# Fitting an antibody to a bacterial glutaredoxin domain

A leucine on a surface loop sits where both chains of this antibody meet the target, a glutaredoxin domain-containing protein from the bacterial candidate phyla.

Target sequence: MEHKITIYSTSTCPSCKMLKAYLQEKGFGYENKDVGEDAKAREEMIAKNGGLLSTPTVEIDGKIIVGFDKEKVDVLLGVK

Starting antibody Fv: VH: EVQLVESGGGLVQPGGSLRLSCAASGFTYSSSYFHWVRQAPGKGLEWVASINPNTGATSYADSVKGRFTISADTSKNTAYLQMNSLRAEDTAVYYCARDGFYPGILAIILEYWGQGTLVTVSS VL: DIQMTQSPSSLSASVGDRVTITCRASQSIRSQLAWYQQKPGKAPKLLIYSASTLYSGVPSRFSGSRSGTDFTLTISSLQPEDFATYYCQQAYSIRTTFGQGTKVEIK

Co-folded model of the target and the binder:
Amino acid sequence: MEHKITIYSTSTCPSCKMLKAYLQEKGFGYENKDVGEDAKAREEMIAKNGGLLSTPTVEIDGKIIVGFDKEKVDVLLGVK
Amino acid sequence: EVQLVESGGGLVQPGGSLRLSCAASGFTYSSSYFHWVRQAPGKGLEWVASINPNTGATSYADSVKGRFTISADTSKNTAYLQMNSLRAEDTAVYYCARDGFYPGILAIILEYWGQGTLVTVSS
Amino acid sequence: DIQMTQSPSSLSASVGDRVTITCRASQSIRSQLAWYQQKPGKAPKLLIYSASTLYSGVPSRFSGSRSGTDFTLTISSLQPEDFATYYCQQAYSIRTTFGQGTKVEIK
């Protein structure tokens, strides 16, 4: 299944690295936005996650997950 | 060296208006916000408003929303706080602050502060 | 908004004492908490960020820790220059908030 996945991350975020590794292991593509270096990406993340300075923030098919919540990610991707 | 200089404080009657300025020099990373934080006499710190000067995104404390407007002029590296419908409870020292850049840490860390400017709202 | 409950509101201590100040967040803020020192008539100064990282130039007698939503600032051996009011601040939300402050008085 094709999914639209965007990860808001910073370069030194351990759970961001774990989320990316998990998606790669499962064969899902994603767009990464570096919110530590890109002010527009930072504001985009904050607008979507309710004002939180929290990475990762992941958008899957329009749904927002704050943090690496594997259970929620699996549900949205159809990985039970 | 980062410097923040507030100005525009003074005595104003209830219902009046006042505009504060915060002139910044020695600037920080482009993702740095301007913040206004106030402190009523003998009281603690209260965040008031923030602006990202590069995107124009703003946030306000509920206590001032609809009455105060934060703005920025990037060409002057200056932020402003327009305060309307002032009340006695707005009496405070108003500090300008800026968050610093910390690679890999995404947080509002108020590294830089000005000296403060006093606003007194009294009949 | 995220409420920060700080205690005690004031304390008195002698030079050399171990002093602890606590903050509790009304929800998880992970480790995104900062501590500030403010002396009378001056702007606050950053002491600690990310719950436990000392800001540059801050003496090593200052330390911070986290347990869930509870955060602690510790001064291991109080010095005369540590007379001040201390504030915690949650740095997790763009709508940042402070604790009400703790005044530390030297006996």

That leucine is L53, and a nearby helix presents R42 and E43. Target residues have no prefix, while H: and L: mark the antibody's heavy and light chains, each numbered sequentially. Every structure and binding effect described here is a computational prediction, not a measurement. Each mutant is built on and compared with the best design so far, called the reference, which changes only after a predicted gain.

## 1. H:L106Y + L:R30Q

H:L106, in CDR-H3, rests against V35, R42, M45 and L53, while L:R30, in CDR-L1, hydrogen-bonds to S54 and the T55 backbone. How do tyrosine and glutamine compare?

Result: A large predicted loss. Tyrosine reaches T10 and T55 but leaves M45, and glutamine keeps only the S54 bond. Either the bulkier ring or the missing bond could be responsible.

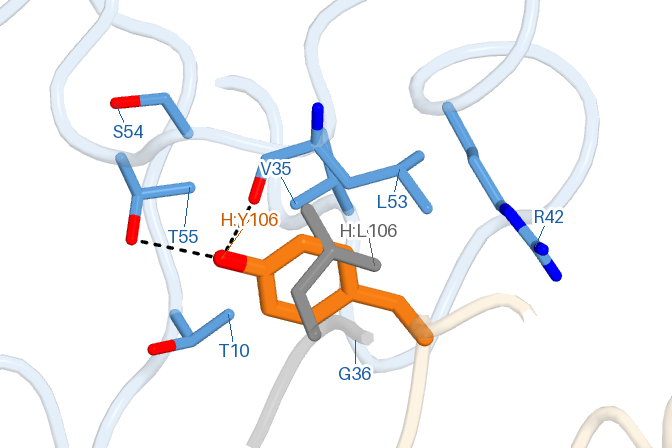
H:L106Y, with the old side chain gray, the new one orange, and target residues including T10, V35, R42 and L53 blue. Here and below, any dashes link polar atoms that lie close in one sampled model; the description keeps to bonds found in a majority of the models.

## 2. L:R95Y

L:R95, in CDR-L3, has no consistent contact with the target. What does tyrosine do here?

Result: Predicted binding is about the same. The ring only grazes G50 and G51, probably too lightly to add much.

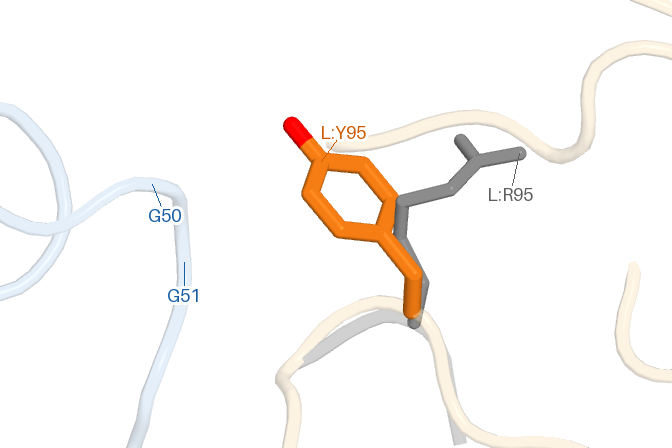
L:R95Y beside G50 and G51.

## 3. L:Q32N + L:Y92R

L:Q32, in CDR-L1, hydrogen-bonds to the L53 backbone. L:Y92, in CDR-L3, lies against L52 and S54 and pairs backbones with L53. What if the first shortens and the second becomes charged?

Result: The pair brings a predicted loss. Asparagine hardly reaches L53. Arginine keeps the backbone pairing and bonds to S54 but leaves L52, and L:R30 loses its S54 bond. Either edit may contribute.

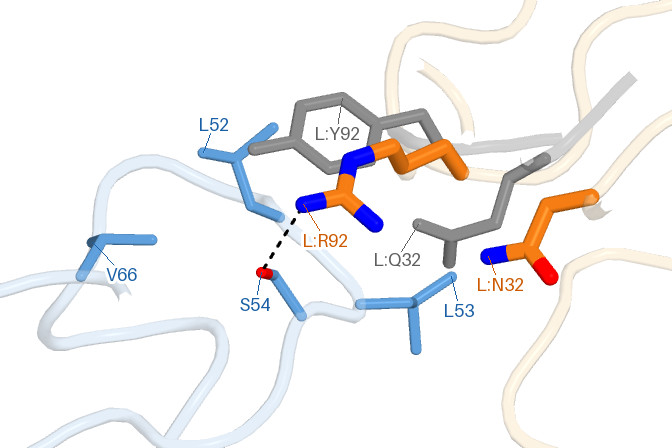
L:Q32N + L:Y92R near L52, L53 and S54.

## 4. H:N52R + L:S93G

H:N52, in CDR-H2, hydrogen-bonds to E43, and L:S93, in CDR-L3, brushes G51, L52 and L53. How do arginine and glycine fare?

Result: A predicted loss, despite a salt bridge to E43 and new CDR-H3 contacts with G36, A39 and R42. The contacts do not explain it, though glycine may loosen its loop.

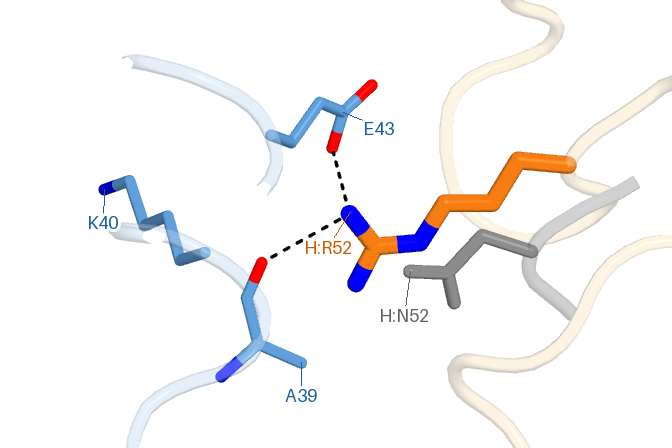
H:N52R with A39, K40 and E43.

## 5. L:Y92F

L:Y92 lies against L52 and S54. Does its hydroxyl matter?

Result: The prediction hardly moves. Phenylalanine preserves the packing and the backbone bond to L53, suggesting that the hydroxyl is dispensable.

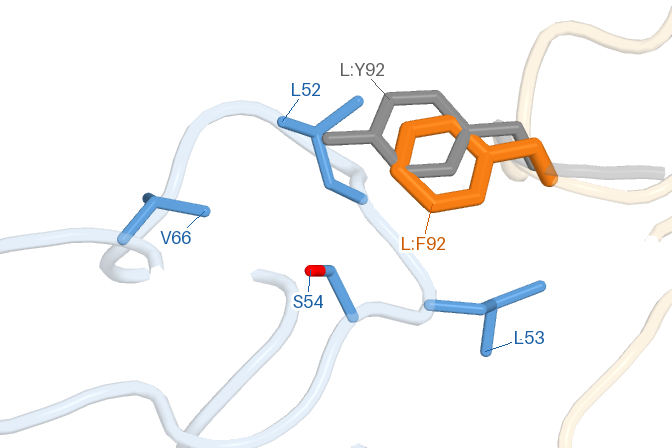
L:Y92F beside L52, L53 and S54.

## 6. H:I108L + L:Q32D

H:I108, in CDR-H3, leans on L53, whose backbone bonds to L:Q32. What happens with leucine and aspartate?

Result: Together they give a predicted loss. Leucine still meets L53 and H:L106 picks up T10, but aspartate lacks the backbone bond. The cost could lie there or in leucine's different branching.

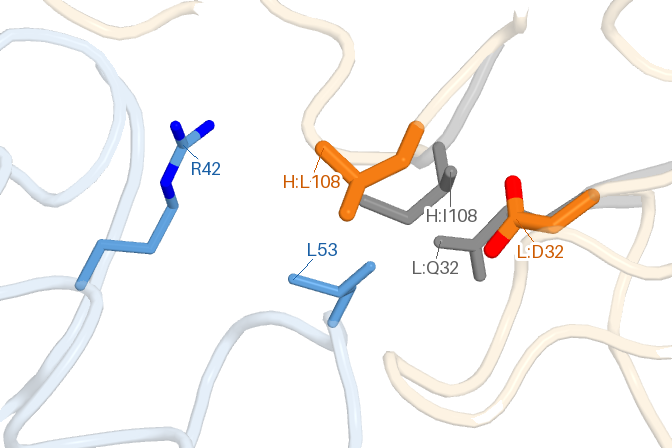
H:I108L + L:Q32D with R42 and L53.

## 7. L:Y92W

How does a larger ring suit the spot where L:Y92 meets L52 and S54?

Result: Tryptophan produces a predicted loss. It makes the same contacts, so they offer no explanation, but its bulk may fit less comfortably.

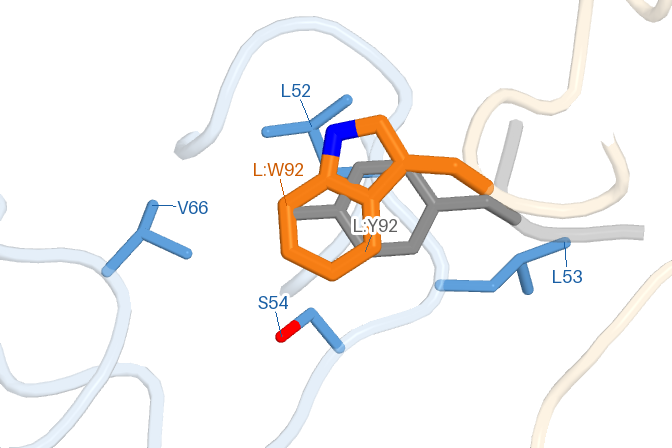
L:Y92W near L52, L53 and S54.

## 8. H:L106I

H:L106 sits among V35, R42, M45 and L53. What if its branch moves closer to the backbone?

Result: A predicted gain, and H:L106I enters the reference. Isoleucine trades M45 for T10 and keeps the other partners. Its shape may suit this largely nonpolar patch, at least in this background.

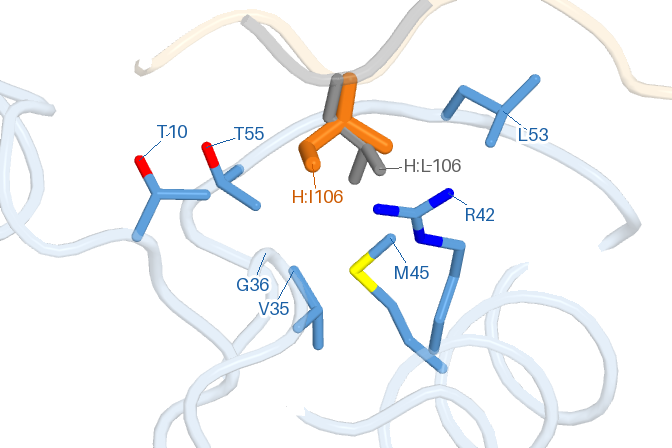
H:L106I among T10, V35, R42, M45 and L53.

## 9. H:Y33I + L:Y92D

H:Y33, in CDR-H1, hydrogen-bonds to E43, while L:Y92 covers L52 and S54. Can isoleucine and aspartate stand in?

Result: The predicted loss is large. The complex cannot be modelled reliably, so new contacts are unknown. Removing rings at both helix and loop plausibly weakens the hold on each.

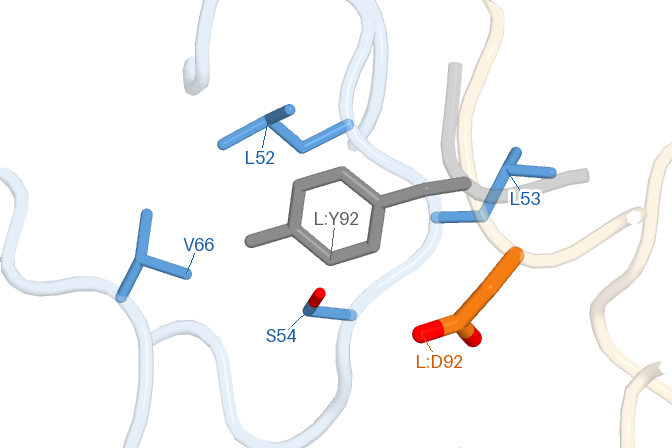
L:Y92D with L52, L53 and S54.

## 10. H:N54E + L:R95Y

Neither H:N54, in CDR-H2, nor L:R95 touches the target consistently. What do glutamate and tyrosine bring?

Result: Essentially no predicted change, so neither is kept. Glutamate skims A39, tyrosine skims G50 and G51, and H:I106 leaves T10. The effects could be small or could cancel.

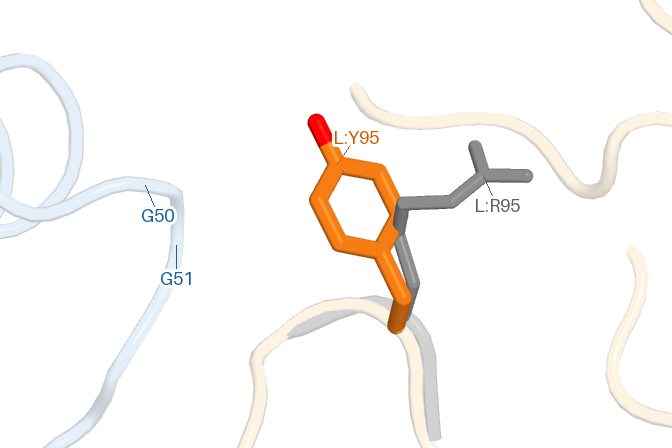
L:R95Y near G50 and G51.

## 11. H:N52S

H:N52 hydrogen-bonds to E43. How does the shorter serine compare?

Result: Predicted binding holds level, and the reference stays. Serine scarcely reaches E43, so this particular bond appears to contribute little.

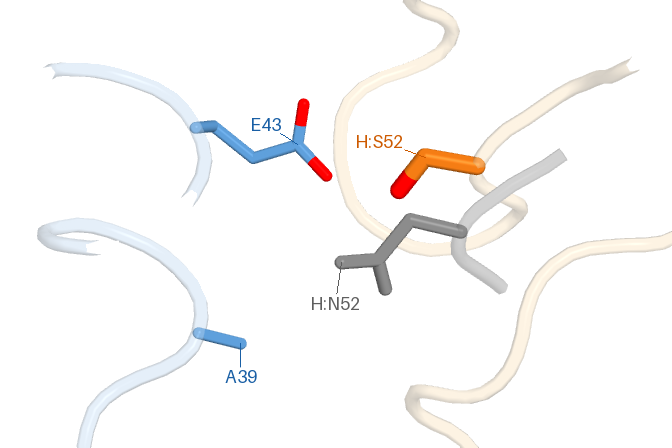
H:N52S beside A39 and E43.

## 12. H:A107G + L:R95Y

H:A107, in CDR-H3, lightly touches L53, and L:R95 has no regular partner. What follows from glycine and tyrosine?

Result: This mutant shows a predicted loss. Glycine still grazes L53, and tyrosine makes no lasting contact. L:I94 gains L53 while H:I106 loses T10. A more flexible CDR-H3 is one possible cause, but the tyrosine may also matter.

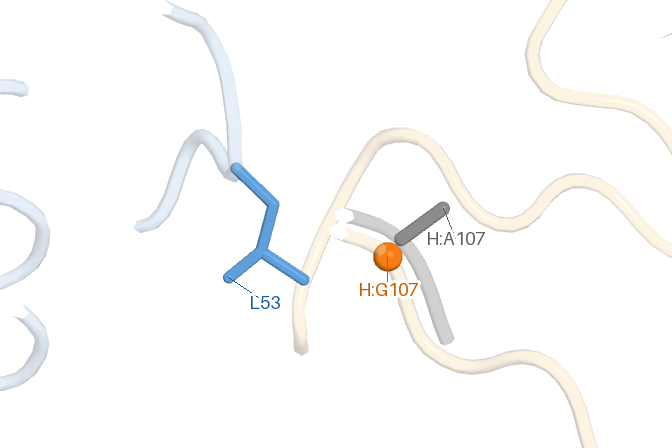
H:A107G next to L53.

## 13. H:N54E + H:I106L

H:N54 has no stable contact, while H:I106 meets T10, V35, R42 and L53. What if glutamate accompanies a return to leucine?

Result: A predicted gain makes this the reference. Glutamate only brushes A39, leucine packs against L53 alone, and L:Q32 loses its L53 bond, so the contacts do not explain it. The design now differs from the start only by H:N54E, which suggests that glutamate helps, perhaps through longer-range attraction to K40 and R42.

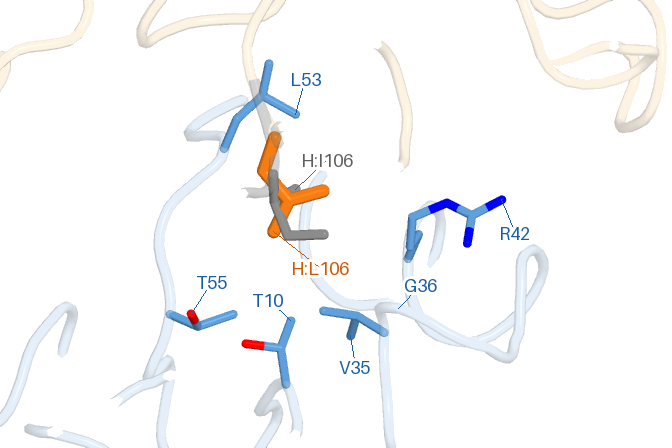
H:I106L among T10, V35, R42 and L53.

## 14. L:S93G + L:I94M

L:S93 hydrogen-bonds to the G51 backbone. L:I94 rests on I46 and G51 and pairs backbones with G51. How does CDR-L3 take to glycine and methionine?

Result: It suffers a large predicted loss. Glycine drops serine's bond, while methionine keeps the backbone pairing and lies against I46 and L53. Both add flexibility, which may unsettle the fit around G51.

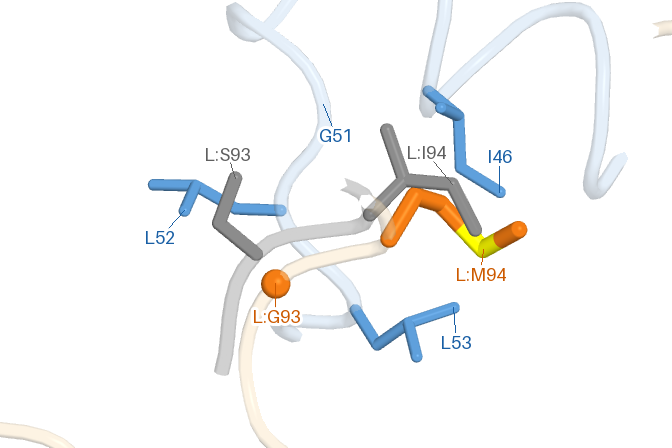
L:S93G + L:I94M with I46, G51, L52 and L53.

## 15. L:R95Y

L:R95 still lacks a regular partner. What does tyrosine alone do in this reference?

Result: Here it causes a predicted loss. It again grazes G50 and G51. L:Q32 and L:I94 gain contacts with L53, but L:Y92 loses a hydrogen bond to S54. Since the edit was neutral earlier, its effect seems to depend on the background.

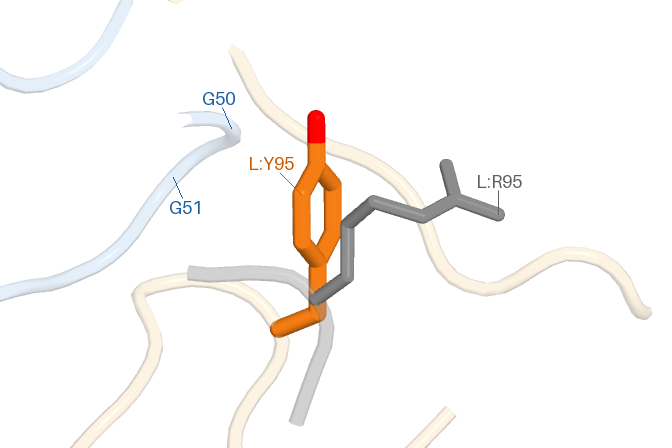
L:R95Y alongside G50 and G51.

## 16. L:Q32D

In this reference, L:Q32 has no persistent target contact. How does aspartate fare alone?

Result: A predicted gain, and the edit is carried forward. Aspartate makes no lasting contact either. Elsewhere, the H:S31 backbone bonds to R42, H:Y33 and H:N52 settle against E43, and L:R30 loses its T55 bond. The benefit looks indirect. The loss in mutant 6 may reflect H:I108L, or the bond that glutamine was making in that background.

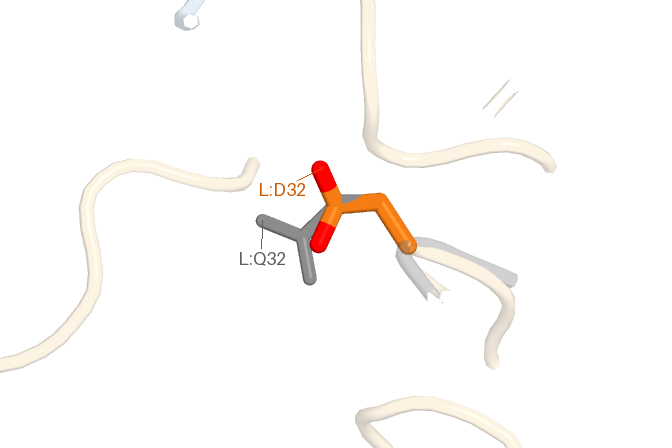
L:Q32D, with no target residue near enough to draw.

## 17. H:I108R + L:Y92D

H:I108 presses on L53, and L:Y92 on L52 and S54. What happens when both become charged?

Result: A large predicted loss follows. Arginine sits near the likewise positive R42. Aspartate bonds to S54 and keeps the backbone pairing, but lacks the ring's packing. H:S31 and H:Y33 also lose helix contacts. Repulsion and lost nonpolar contact are both plausible causes.

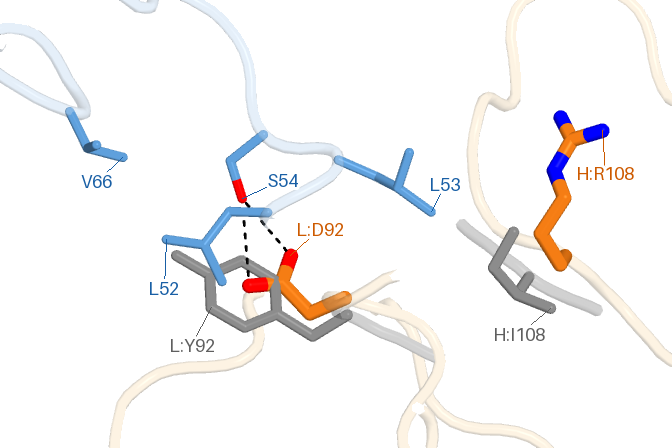
H:I108R + L:Y92D with L52, L53 and S54.

## 18. H:Y102F

H:Y102, in CDR-H3, lies against V35, G36 and R42 and hydrogen-bonds to the V35 and G36 backbones. Does its hydroxyl matter?

Result: Removing it gives a predicted loss. Phenylalanine has no sustained contact, and H:S31, H:Y33 and H:P103 lose contacts too. The hydroxyl probably anchors the ring and helps position its neighbors.

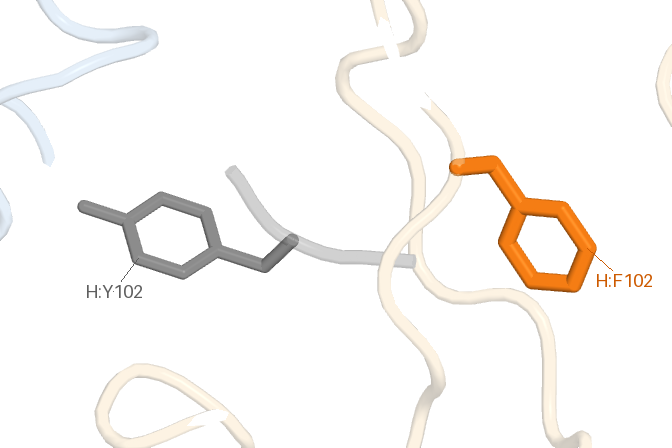
H:Y102F, with the old binder overlaid on the new pose and no target residue near enough to draw.

## What this target wants

The best design is mutant 16, which differs from the start by H:N54E + L:Q32D. Its predicted gain over the start is large, and its interface is modelled with confidence.

Final sequence: VH: EVQLVESGGGLVQPGGSLRLSCAASGFTYSSSYFHWVRQAPGKGLEWVASINPETGATSYADSVKGRFTISADTSKNTAYLQMNSLRAEDTAVYYCARDGFYPGILAIILEYWGQGTLVTVSS VL: DIQMTQSPSSLSASVGDRVTITCRASQSIRSDLAWYQQKPGKAPKLLIYSASTLYSGVPSRFSGSRSGTDFTLTISSLQPEDFATYYCQQAYSIRTTFGQGTKVEIK

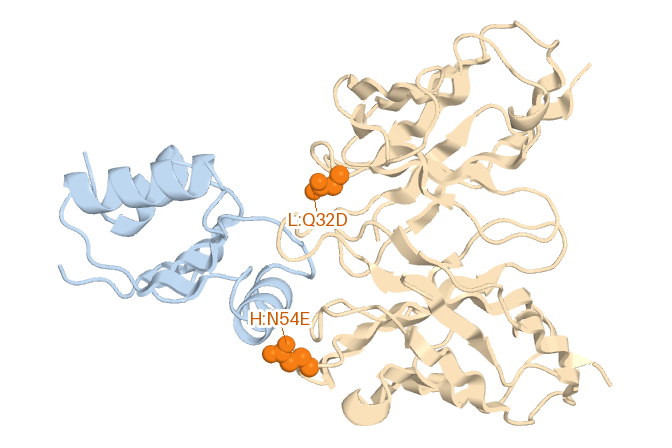
The final complex, with the target pale blue, the binder pale orange, and the H:N54E and L:Q32D side chains as orange spheres.

The predictions favor nonpolar side chains around L53: leucine or isoleucine at H:106, depending on background, and isoleucine at H:108. Along the same target loop, they favor tyrosine or phenylalanine at L:92, with L:S93 and L:I94 holding G51 and L:R30 bonding to S54.

Across the site, they favor tyrosine at H:102 for its bonds to the V35 and G36 backbones. H:Y33 engages R42 and E43, while H:52 accepts asparagine or serine. Acidic residues at H:54 and L:32 are favored despite little direct contact.

Taken singly, tryptophan at L:92 and phenylalanine at H:102 are disfavored, and tyrosine at L:95 offers nothing. With less certainty, because the edits came in pairs, the predictions also discourage charge at L:92, positive charge at H:108 beside R42, a bulky ring at H:106, and new glycines in the CDR3 loops.